Fitting an antibody to a TusA family sulfurtransferase

How can an antibody cover a surface that is both charged and greasy? On this bacterial TusA family sulfurtransferase, an acidic helix lies beside a largely nonpolar patch. Carboxylates need polar partners to replace the water they lose on burial, while nonpolar groups need a close fit.

Target sequence: MEIKETLDTRGMVCPMPVLKTAKRIKEVAKGVLLEVLADDEGAIEDFPAWCEQTGNTFVKYEKREDYFSFIIKKGE

Starting antibody Fv: VH: QVQLVQSGAEMKKPGASVKVSCKASGYTFTDSKIHWVRQAPGQGLEWMGWIMPSIGLTNYAQKFQDWVTMTRDTSINTAYMELRLRSDDTAVYYCARHDHRRRGLPLDDWGQGTLVTVSS VL: DIQMTQSPSFLSASVGDRVTITCRASQGVSFLLAWYQQKPGKAPKLLIYAADKLHRGVPSRFGGSGSGTEFTLTISSLQPEDFATYYCQQSGQGGNTFGPGTKVEIK

Folding the sequences together gives this model.
């Protein structure tokens, strides 16, 4: 599947990456992949937990040099 | 100045539940996770989980997944940890918070601890 | 689950000694490692965060180093108030995990 949208939350700290994602995901069509960029280390646990609680799919994350890329699939 | 003030000591029997409160002041409550950490007498520190007060999101250590419930009331800046007790759950229970301005996810501020004693 | 170890478990030292405590993680935790001091009957106090950064108000005789799987806490000249138990804590793998602790006592 192809990433269709990227949300940049770098420079933000808890709870802002999750809150920004929660707002943006409402505007994403079901089944679409959203990439979220974050440098908040807590996001590694936050996004899987948030996806499970909200019915979205946590696909993966990748560590880049100084930030993380989180891939989230909009649920049904 | 940040303060985390916990509820008082509890004495319980196995099978009962305990609900420990942690009232926060000196910062914006919804900006930081609250962690719960326990310490059995003479033992080390054991992480139980965290709650994100802004949305109520929780993450529990696997050992506690079926036994603990973490909640909060943002109108009174208070976090709660409720545990269904077994005979080996005697410990001091701490709440702690991470200052969101600090890298590395440390627990910057700690409550005074709440002793929960479980006796038959 | 990640395993955390500390060595030594127990350390007897004199005022003025240089003290070194090692923490090892079974998997890499990058720089996401903190050190705490705890005295009997008290809550832990943060000393070092992000592996090597001194928390506000902590004396400069404390220092941290390491990354990945091996970390060190050093006290360059032990003072009477430093007799305590020291814990490392990782936050880079599967939640949070504390090491088992190192008790530092007066010789």
């Amino acid at each position: 599947m192809e990433i269709k949208e990227t949300l940049d939350t770098r420079g933000m700290v808890c709870p802002m990456p999750v809150l920004k994602t929660a707002k943006r995901i409402k505007e994403v069509a079901k089944g679409v992949l959203l990439e979220v960029l974050a440098d908040d280390e807590g996001a590694i646990e936050d996004f899987p937990a948030w996806c499970e609680q909200t019915g979205n799919t946590f696909v993966k994350y990748e560590k880049r040099e100084d930030y993380f890329s989180f891939i989230i699939k909009k649920g049904e | 100045q940040v303060q985390l003030v916990q509820s008082g000591a509890e004495m319980k029997k196995p099978g009962a539940s305990v609900k420990v409160s942690c009232k926060a002041s000196g910062y914006t409550f919804t900006d930081s996770k609250i962690h719960w950490v326990r310490q059995a007498p003479g033992q080390g520190l054991e992480w139980m989980g965290w709650i994100m007060p802004s949305i109520g999101l929780t993450n529990y250590a696997q050992k506690f997944q079926d036994w603990v419930t973490m909640t909060r009331d943002t109108s009174i800046n208070t976090a709660y940890m409720e545990l269904r007790l077994r005979s080996d759950d005697t410990a001091v229970y701490y709440c702690a918070r991470h200052d969101h301005r600090r890298r590395g996810l440390p627990l910057d501020d700690w409550g005074q601890g709440t002793l929960v004693t479980v006796s038959s | 689950d990640i395993q955390m170890t500390q060595s030594p478990s127990f350390l007897s030292a004199s005022v003025g000694d240089r003290v070194t405590i090692t923490c090892r993680a079974s998997q890499g935790v990058s720089f996401l490692l903190a050190w705490y001091q705890q005295k009997p009957g008290k809550a832990p106090k943060l000393l070092i965060y992000a592996a090597d950064k001194l928390h506000r108000g902590v004396p400069s005789r404390f220092g941290g180093s390491g990354s990945g799987t091996e970390f060190t806490l050093t006290i360059s000249s032990l003072q009477p108030e430093d007799f305590a138990t020291y814990y490392c804590q990782q936050s880079g793998q599967g939640g949070n995990t504390f090491g088992p602790g190192t008790k530092v006592e007066i010789k």

Every structure and outcome here is computed, and none is measured. H: and L: mark the antibody's heavy and light chains, each numbered sequentially, and unprefixed residues belong to the target. Each design is compared with the reference, the best so far. A design that ranks better becomes the reference and passes on its mutations; otherwise they are dropped.

1. Problem: H:Arg103 in CDR-H3 packs against Glu41 and forms a salt bridge with it. What does H:R103K do? Solution: The design ranks better and becomes the reference. Lysine keeps the positive charge but only grazes Glu41, so the salt bridge seems dispensable. The contacts do not explain the gain.

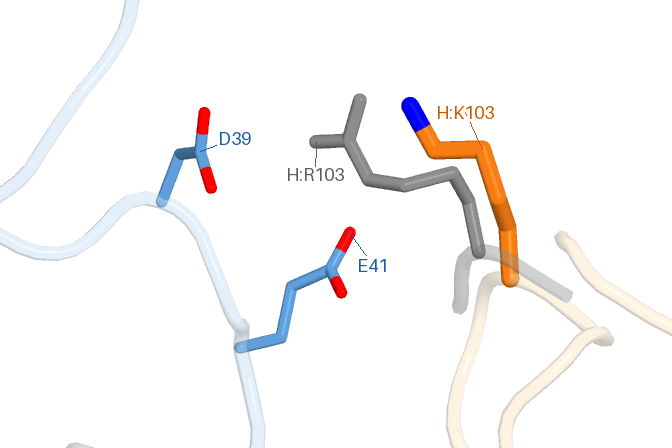
H:R103K near Asp39 and Glu41, with the old side chain gray, the new one orange and target residues blue. These views use one predicted model apiece and draw its polar contacts as dashes; the text counts only contacts that most of the models share.

2. Problem: H:Met52 in CDR-H2 rests on Cys14, Pro15 and Asp46, and H:Gly104 grazes Glu41. How do H:M52Q and H:G104S fare? Solution: The pair ranks far worse. Glutamine packs only on Cys14, and serine adds no firm contact. A polar amide may suit this patch less than a thioether, though either mutation could be responsible.

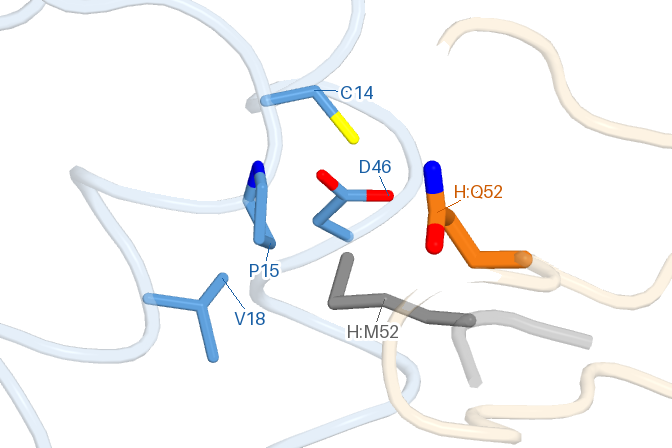
H:M52Q with Cys14, Pro15, Val18 and Asp46.

3. Problem: H:His100 in CDR-H3 packs on Val13, and L:Gly94 in CDR-L3 brushes Glu45. What follows from H:H100V with L:G94Y? Solution: This design ranks better, and both mutations carry forward. Valine packs on Cys14, while tyrosine finds no steady partner. H:Ile55 gains Pro15 and Leu19, although L:Gly95 loses its backbone hydrogen bond to Glu45. Improved nonpolar packing may explain the gain, but neither mutation is isolated.

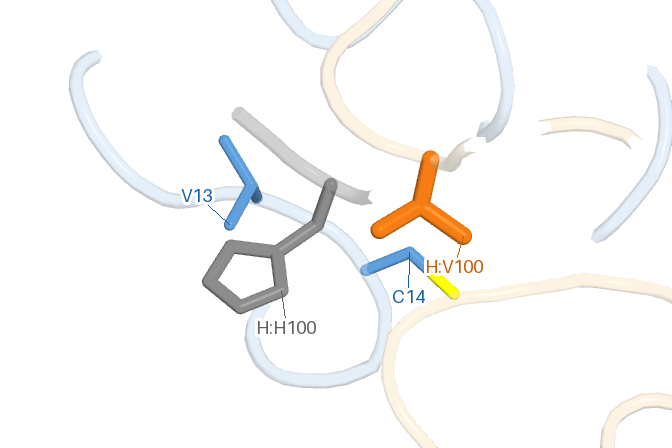
H:H100V beside Val13 and Cys14.

4. Problem: In CDR-H2, H:Ser54 touches Pro15, and H:Ile55 touches Pro15 and Leu19. What happens with H:S54D and H:I55K? Solution: The result ranks far worse. Aspartate still meets Pro15, and lysine keeps only Leu19. Placing charges against nonpolar residues probably costs hydration without compensation.

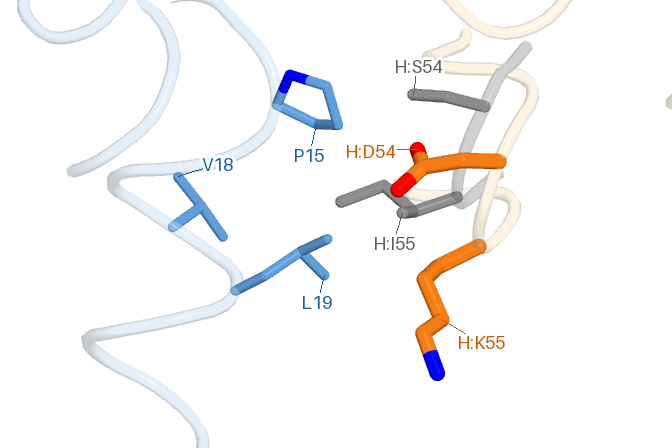
H:S54D and H:I55K near Pro15, Val18 and Leu19.

5. Problem: H:Ile55 packs on Pro15 and Leu19, and H:Leu105 in CDR-H3 on Glu41 and Glu45. Where do H:I55N and H:L105I rank? Solution: Far worse than the reference. Isoleucine keeps leucine's partners, but asparagine merely skims Val18 and Leu19. Lost nonpolar packing is a plausible cause, though the altered branching at H:105 may also matter.

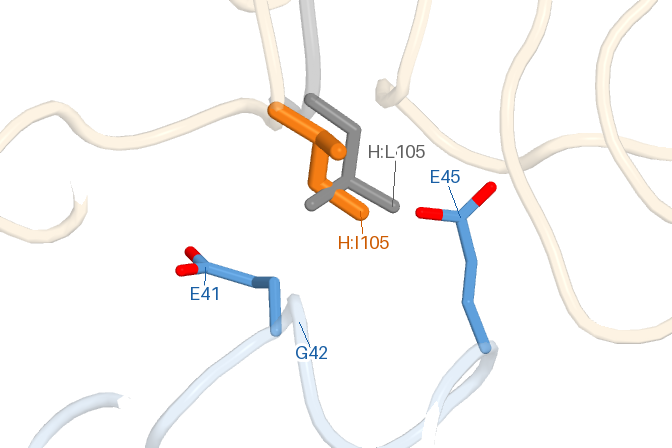
H:L105I with Glu41, Gly42 and Glu45.

6. Problem: H:His98 in CDR-H3 has no steady target contact, and H:Val100 packs on Cys14. What do H:H98R and H:V100S bring? Solution: The design ranks better and is the new reference. Arginine forms a salt bridge with Glu45, while H:Lys33 gives up its own bridge there and packs on Cys14. Serine touches Val13 and Cys14 and hydrogen-bonds to the Cys14 backbone. L:Gln93 also gains a hydrogen bond to Tyr61. Both mutations plausibly help by satisfying polar groups, but their shares are unknown.

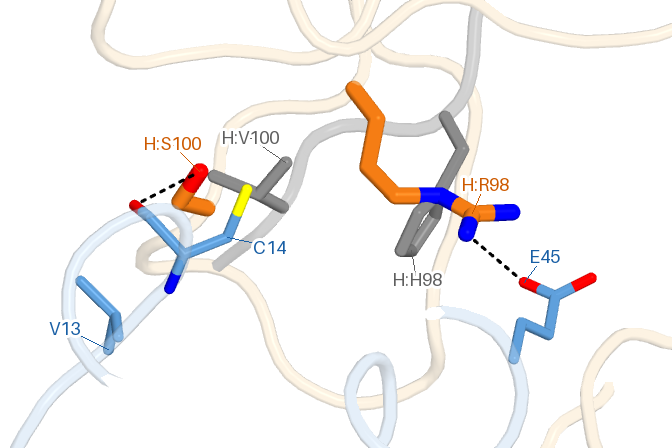
H:H98R and H:V100S with Val13, Cys14 and Glu45.

7. Problem: H:Lys33 in CDR-H1 packs on Cys14 and pairs with the charge of Asp46. How does H:K33Y compare? Solution: It ranks worse. Tyrosine packs on Cys14, Pro15 and Asp46 and hydrogen-bonds to Asp46, but H:Met52 loses Cys14 and H:Ser54 loses Pro15. The neutral ring probably replaces the salt bridge poorly and crowds its neighbors.

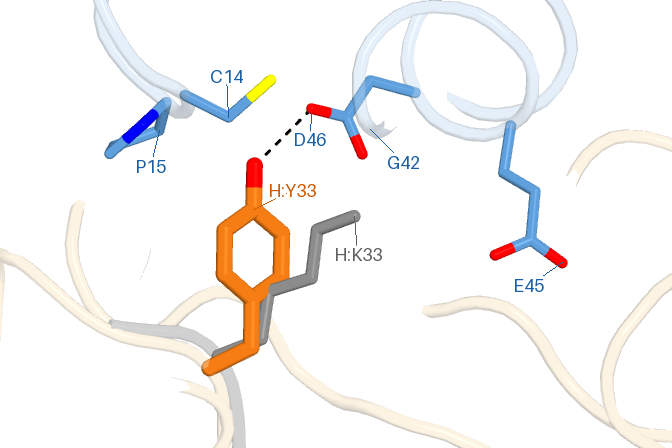
H:K33Y among Cys14, Pro15, Gly42, Glu45 and Asp46.

8. Problem: H:Leu57 in CDR-H2 lies on the helical residues Ala49, Trp50 and Gln53, and L:Gly92 in CDR-L3 brushes Ile44 and Glu45. What comes of H:L57V and L:G92F? Solution: The ranking is about the same, so the reference stays. The shorter valine loses Gln53, while phenylalanine packs on Ile44. The loss and gain may cancel.

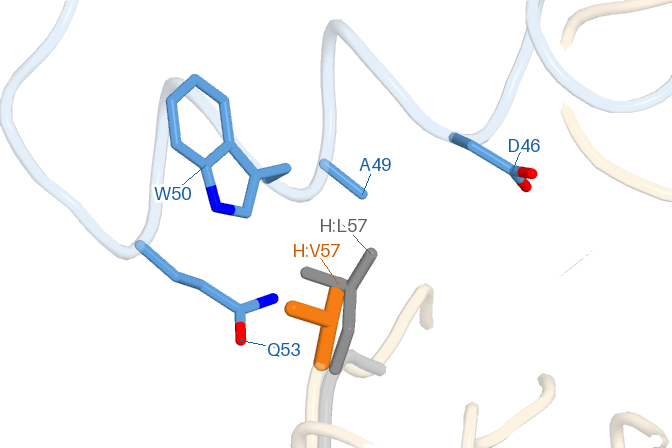
H:L57V with Asp46, Ala49, Trp50 and Gln53.

9. Problem: H:Met52 spans Cys14, Pro15, Val18 and Asp46. What is the effect of H:M52N? Solution: This single mutation ranks far worse. Asparagine only grazes Cys14 and Asp46, and H:Ser100 loses its hydrogen bond to Cys14. Together with design 2, this suggests that the position needs a long nonpolar side chain.

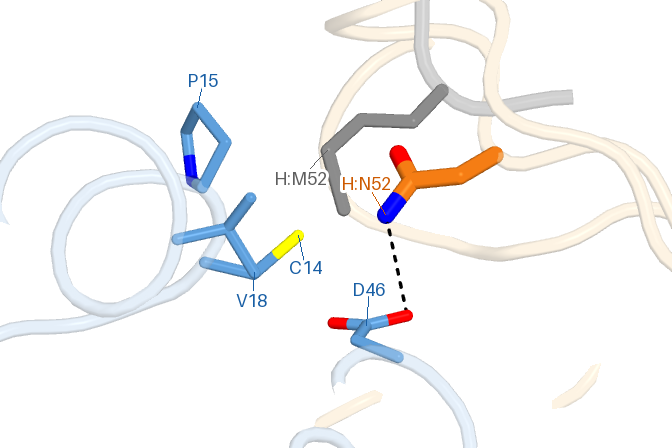
H:M52N facing Cys14, Pro15, Val18 and Asp46.

10. Problem: H:Leu105 covers Glu41 and Gly42, and L:Gly92 lightly touches Ile44 and Glu45. How do H:L105H and L:G92I perform? Solution: Together they rank far worse. Histidine hydrogen-bonds to Glu41 but leaves Gly42, isoleucine makes no steady contact, and H:Ser100 loses its bond to Cys14. The new hydrogen bond apparently cannot offset a poorer fit, whichever mutation causes it.

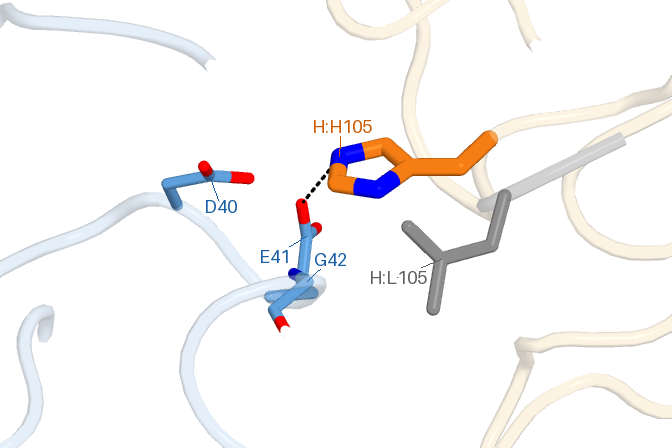
H:L105H near Asp40, Glu41 and Gly42.

11. Problem: The H:Gly104 backbone hydrogen-bonds to Glu41, and L:Gly92 sits close to Ile44 and Glu45. What do H:G104R and L:G92R change? Solution: The design ranks far worse. The arginines only graze Glu41 and Glu45, respectively. The backbone bond disappears, and L:Phe31 and L:Leu32 lose Glu41. Positive charge seems of little use without the geometry for a salt bridge.

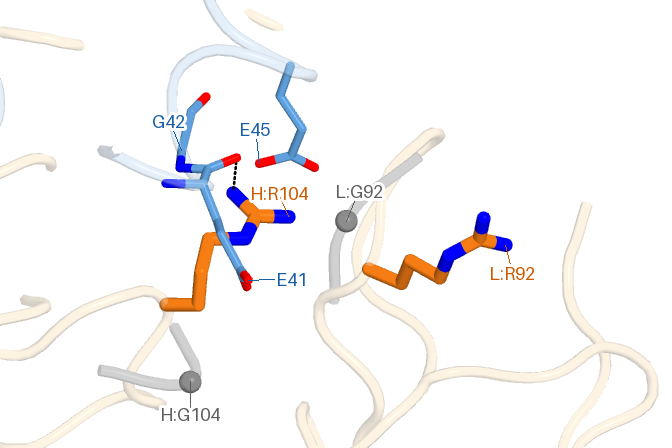
H:G104R and L:G92R with Glu41, Gly42 and Glu45.

12. Problem: H:Ile55 now only skims Val18, Leu19 and Trp50, and the H:Thr58 backbone in CDR-H2 hydrogen-bonds to Gln53. What results from H:I55D and H:T58R? Solution: They rank far worse. The antibody shifts on the target, aspartate has no steady contact, and arginine loses the backbone bond. A carboxylate beside the nonpolar patch may contribute, but the mutations cannot be separated.

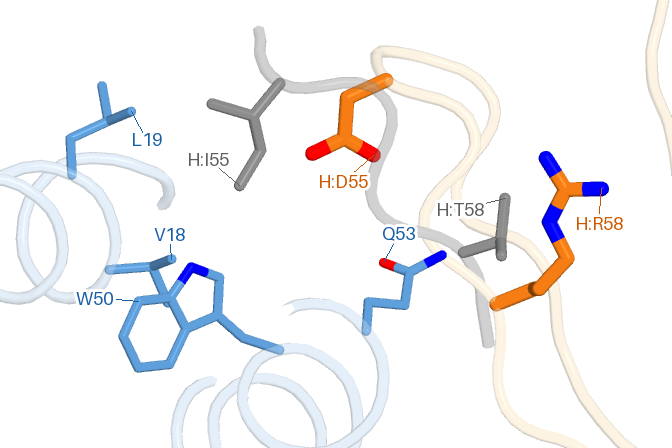
H:I55D and H:T58R near Val18, Leu19, Trp50 and Gln53.

13. Problem: H:Leu105 packs on Glu41 and Gly42. How does H:L105K fare on this acidic helix? Solution: It ranks worse. Lysine packs on Glu41 without a salt bridge and loses Gly42. Leucine's shape appears more useful here than charge.

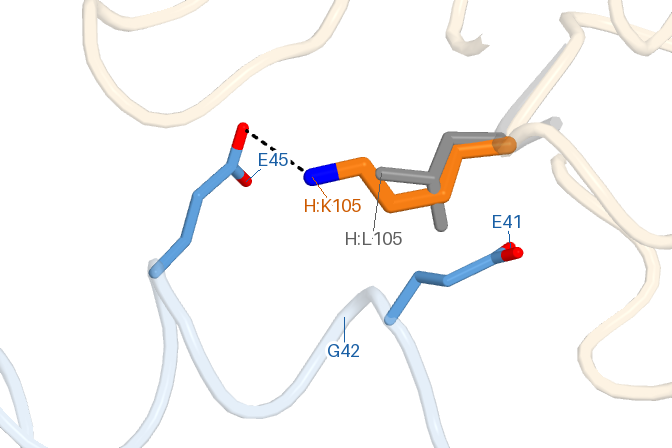
H:L105K with Glu41, Gly42 and Glu45.

14. Problem: H:Ile55 brushes Val18, Leu19 and Trp50, and nearby H:Asn59 brushes Glu45. What about H:I55F with H:N59A? Solution: The combination ranks worse. Phenylalanine packs on Leu19, Ala22 and Trp50, but alanine has no steady contact, and L:Gln93 loses its bond to Tyr61. These polar losses may outweigh the added packing; neither mutation is isolated.

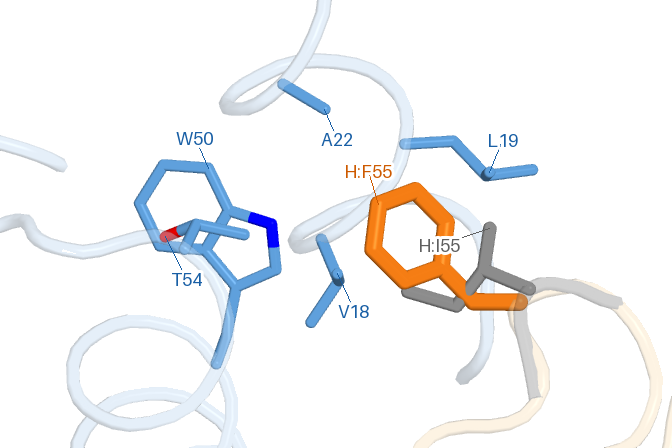
H:I55F with Val18, Leu19, Ala22, Trp50 and Thr54.

15. Problem: H:Ser54 rests on Pro15. What does H:S54D do alone? Solution: It ranks far worse. Aspartate still touches Pro15, but H:Lys33 loses Cys14, H:Ser100 loses Val13, and L:Gln93 loses Tyr61. An unpaired carboxylate against proline is probably costly, and it could account for much of design 4's result.

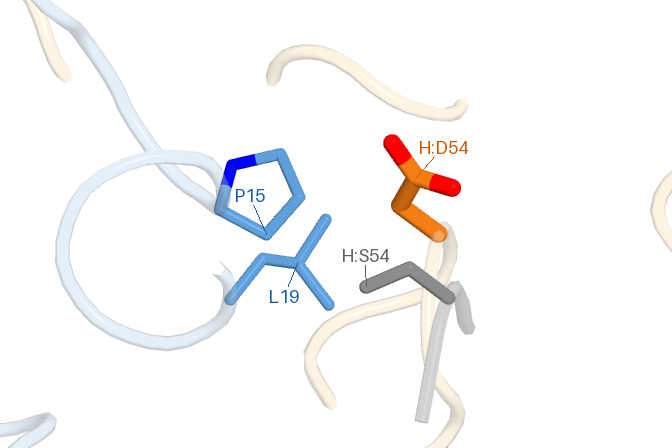
H:S54D beside Pro15 and Leu19.

16. Problem: H:Leu57 packs on Ala49, Trp50 and Gln53, and H:Gly104 bonds to Glu41 through its backbone. How do H:L57F and H:G104P compare? Solution: This pair ranks far worse. Phenylalanine keeps leucine's partners, while proline packs on Glu41 without the hydrogen bond. Proline lacks a backbone NH and restricts the loop, making it a likely cause, though the larger ring at H:57 may share responsibility.

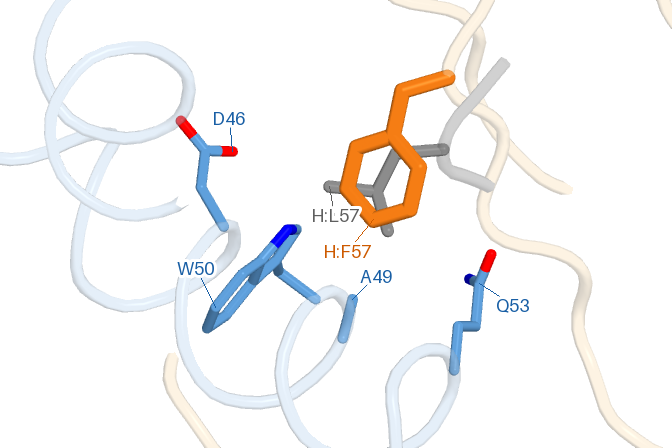
H:L57F with Asp46, Ala49, Trp50 and Gln53.

17. Problem: H:Ser54 touches Pro15, and L:Leu32 in CDR-L1 touches Glu41. What follows from H:S54R and L:L32T? Solution: The design ranks worse. Arginine stays on Pro15, threonine loses Glu41, and H:Ser100 loses its bond to Cys14. As with aspartate, a larger, charged residue at H:54 may disturb contacts with the target loop, but the light-chain loss could also matter.

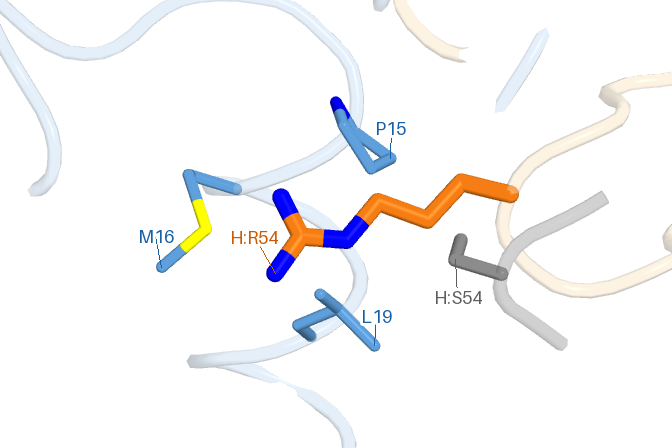
H:S54R near Pro15, Met16 and Leu19.

Design 6 is the best overall. It carries H:H98R, H:H100S, H:R103K and L:G94Y, ranks far better than the start, and has a confidently predicted interface.

Final sequence: VH: QVQLVQSGAEMKKPGASVKVSCKASGYTFTDSKIHWVRQAPGQGLEWMGWIMPSIGLTNYAQKFQDWVTMTRDTSINTAYMELRLRSDDTAVYYCARRDSRRKGLPLDDWGQGTLVTVSS VL: DIQMTQSPSFLSASVGDRVTITCRASQGVSFLLAWYQQKPGKAPKLLIYAADKLHRGVPSRFGGSGSGTEFTLTISSLQPEDFATYYCQQSGQYGNTFGPGTKVEIK

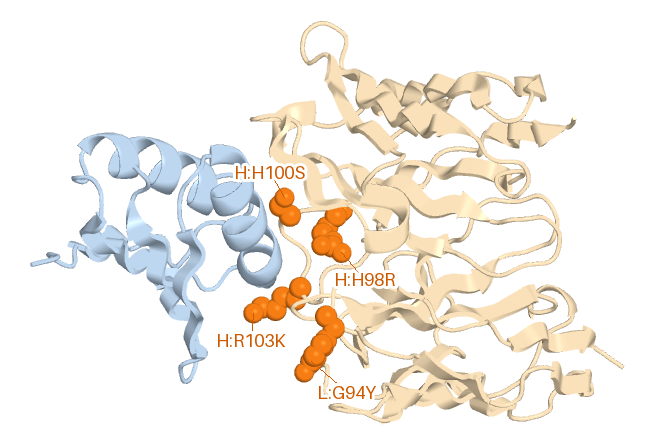
The final complex, with the target pale blue, the antibody pale orange and side chains that differ from the start shown as orange spheres.

What does this target want? At the Val13–Pro15 loop, the predictions favor a long nonpolar methionine at H:52, which also reaches Val18, a small neutral residue at H:54, and a serine at H:100 that bonds to the Cys14 backbone. On the acidic helix, they favor well-placed positive charges: H:Lys33 for Asp46 and H:Arg98 for Glu45. Around Glu41 they favor shape, supplied by H:Gly104, H:Leu105, L:Phe31 and L:Leu32. H:Trp50 covers Glu45 and Asp46, an aliphatic residue at H:57 covers Ala49 and Trp50, and hydrogen bonds from H:Thr58, L:Gln93 and L:Asn96 reach Gln53, Tyr61 and Glu45, respectively.

The predictions most clearly disfavor asparagine at H:52 and aspartate at H:54, and also tyrosine at H:33 and lysine at H:105. With less certainty, since these come from paired mutations, they argue against polar residues at H:55 and against replacing H:Gly104.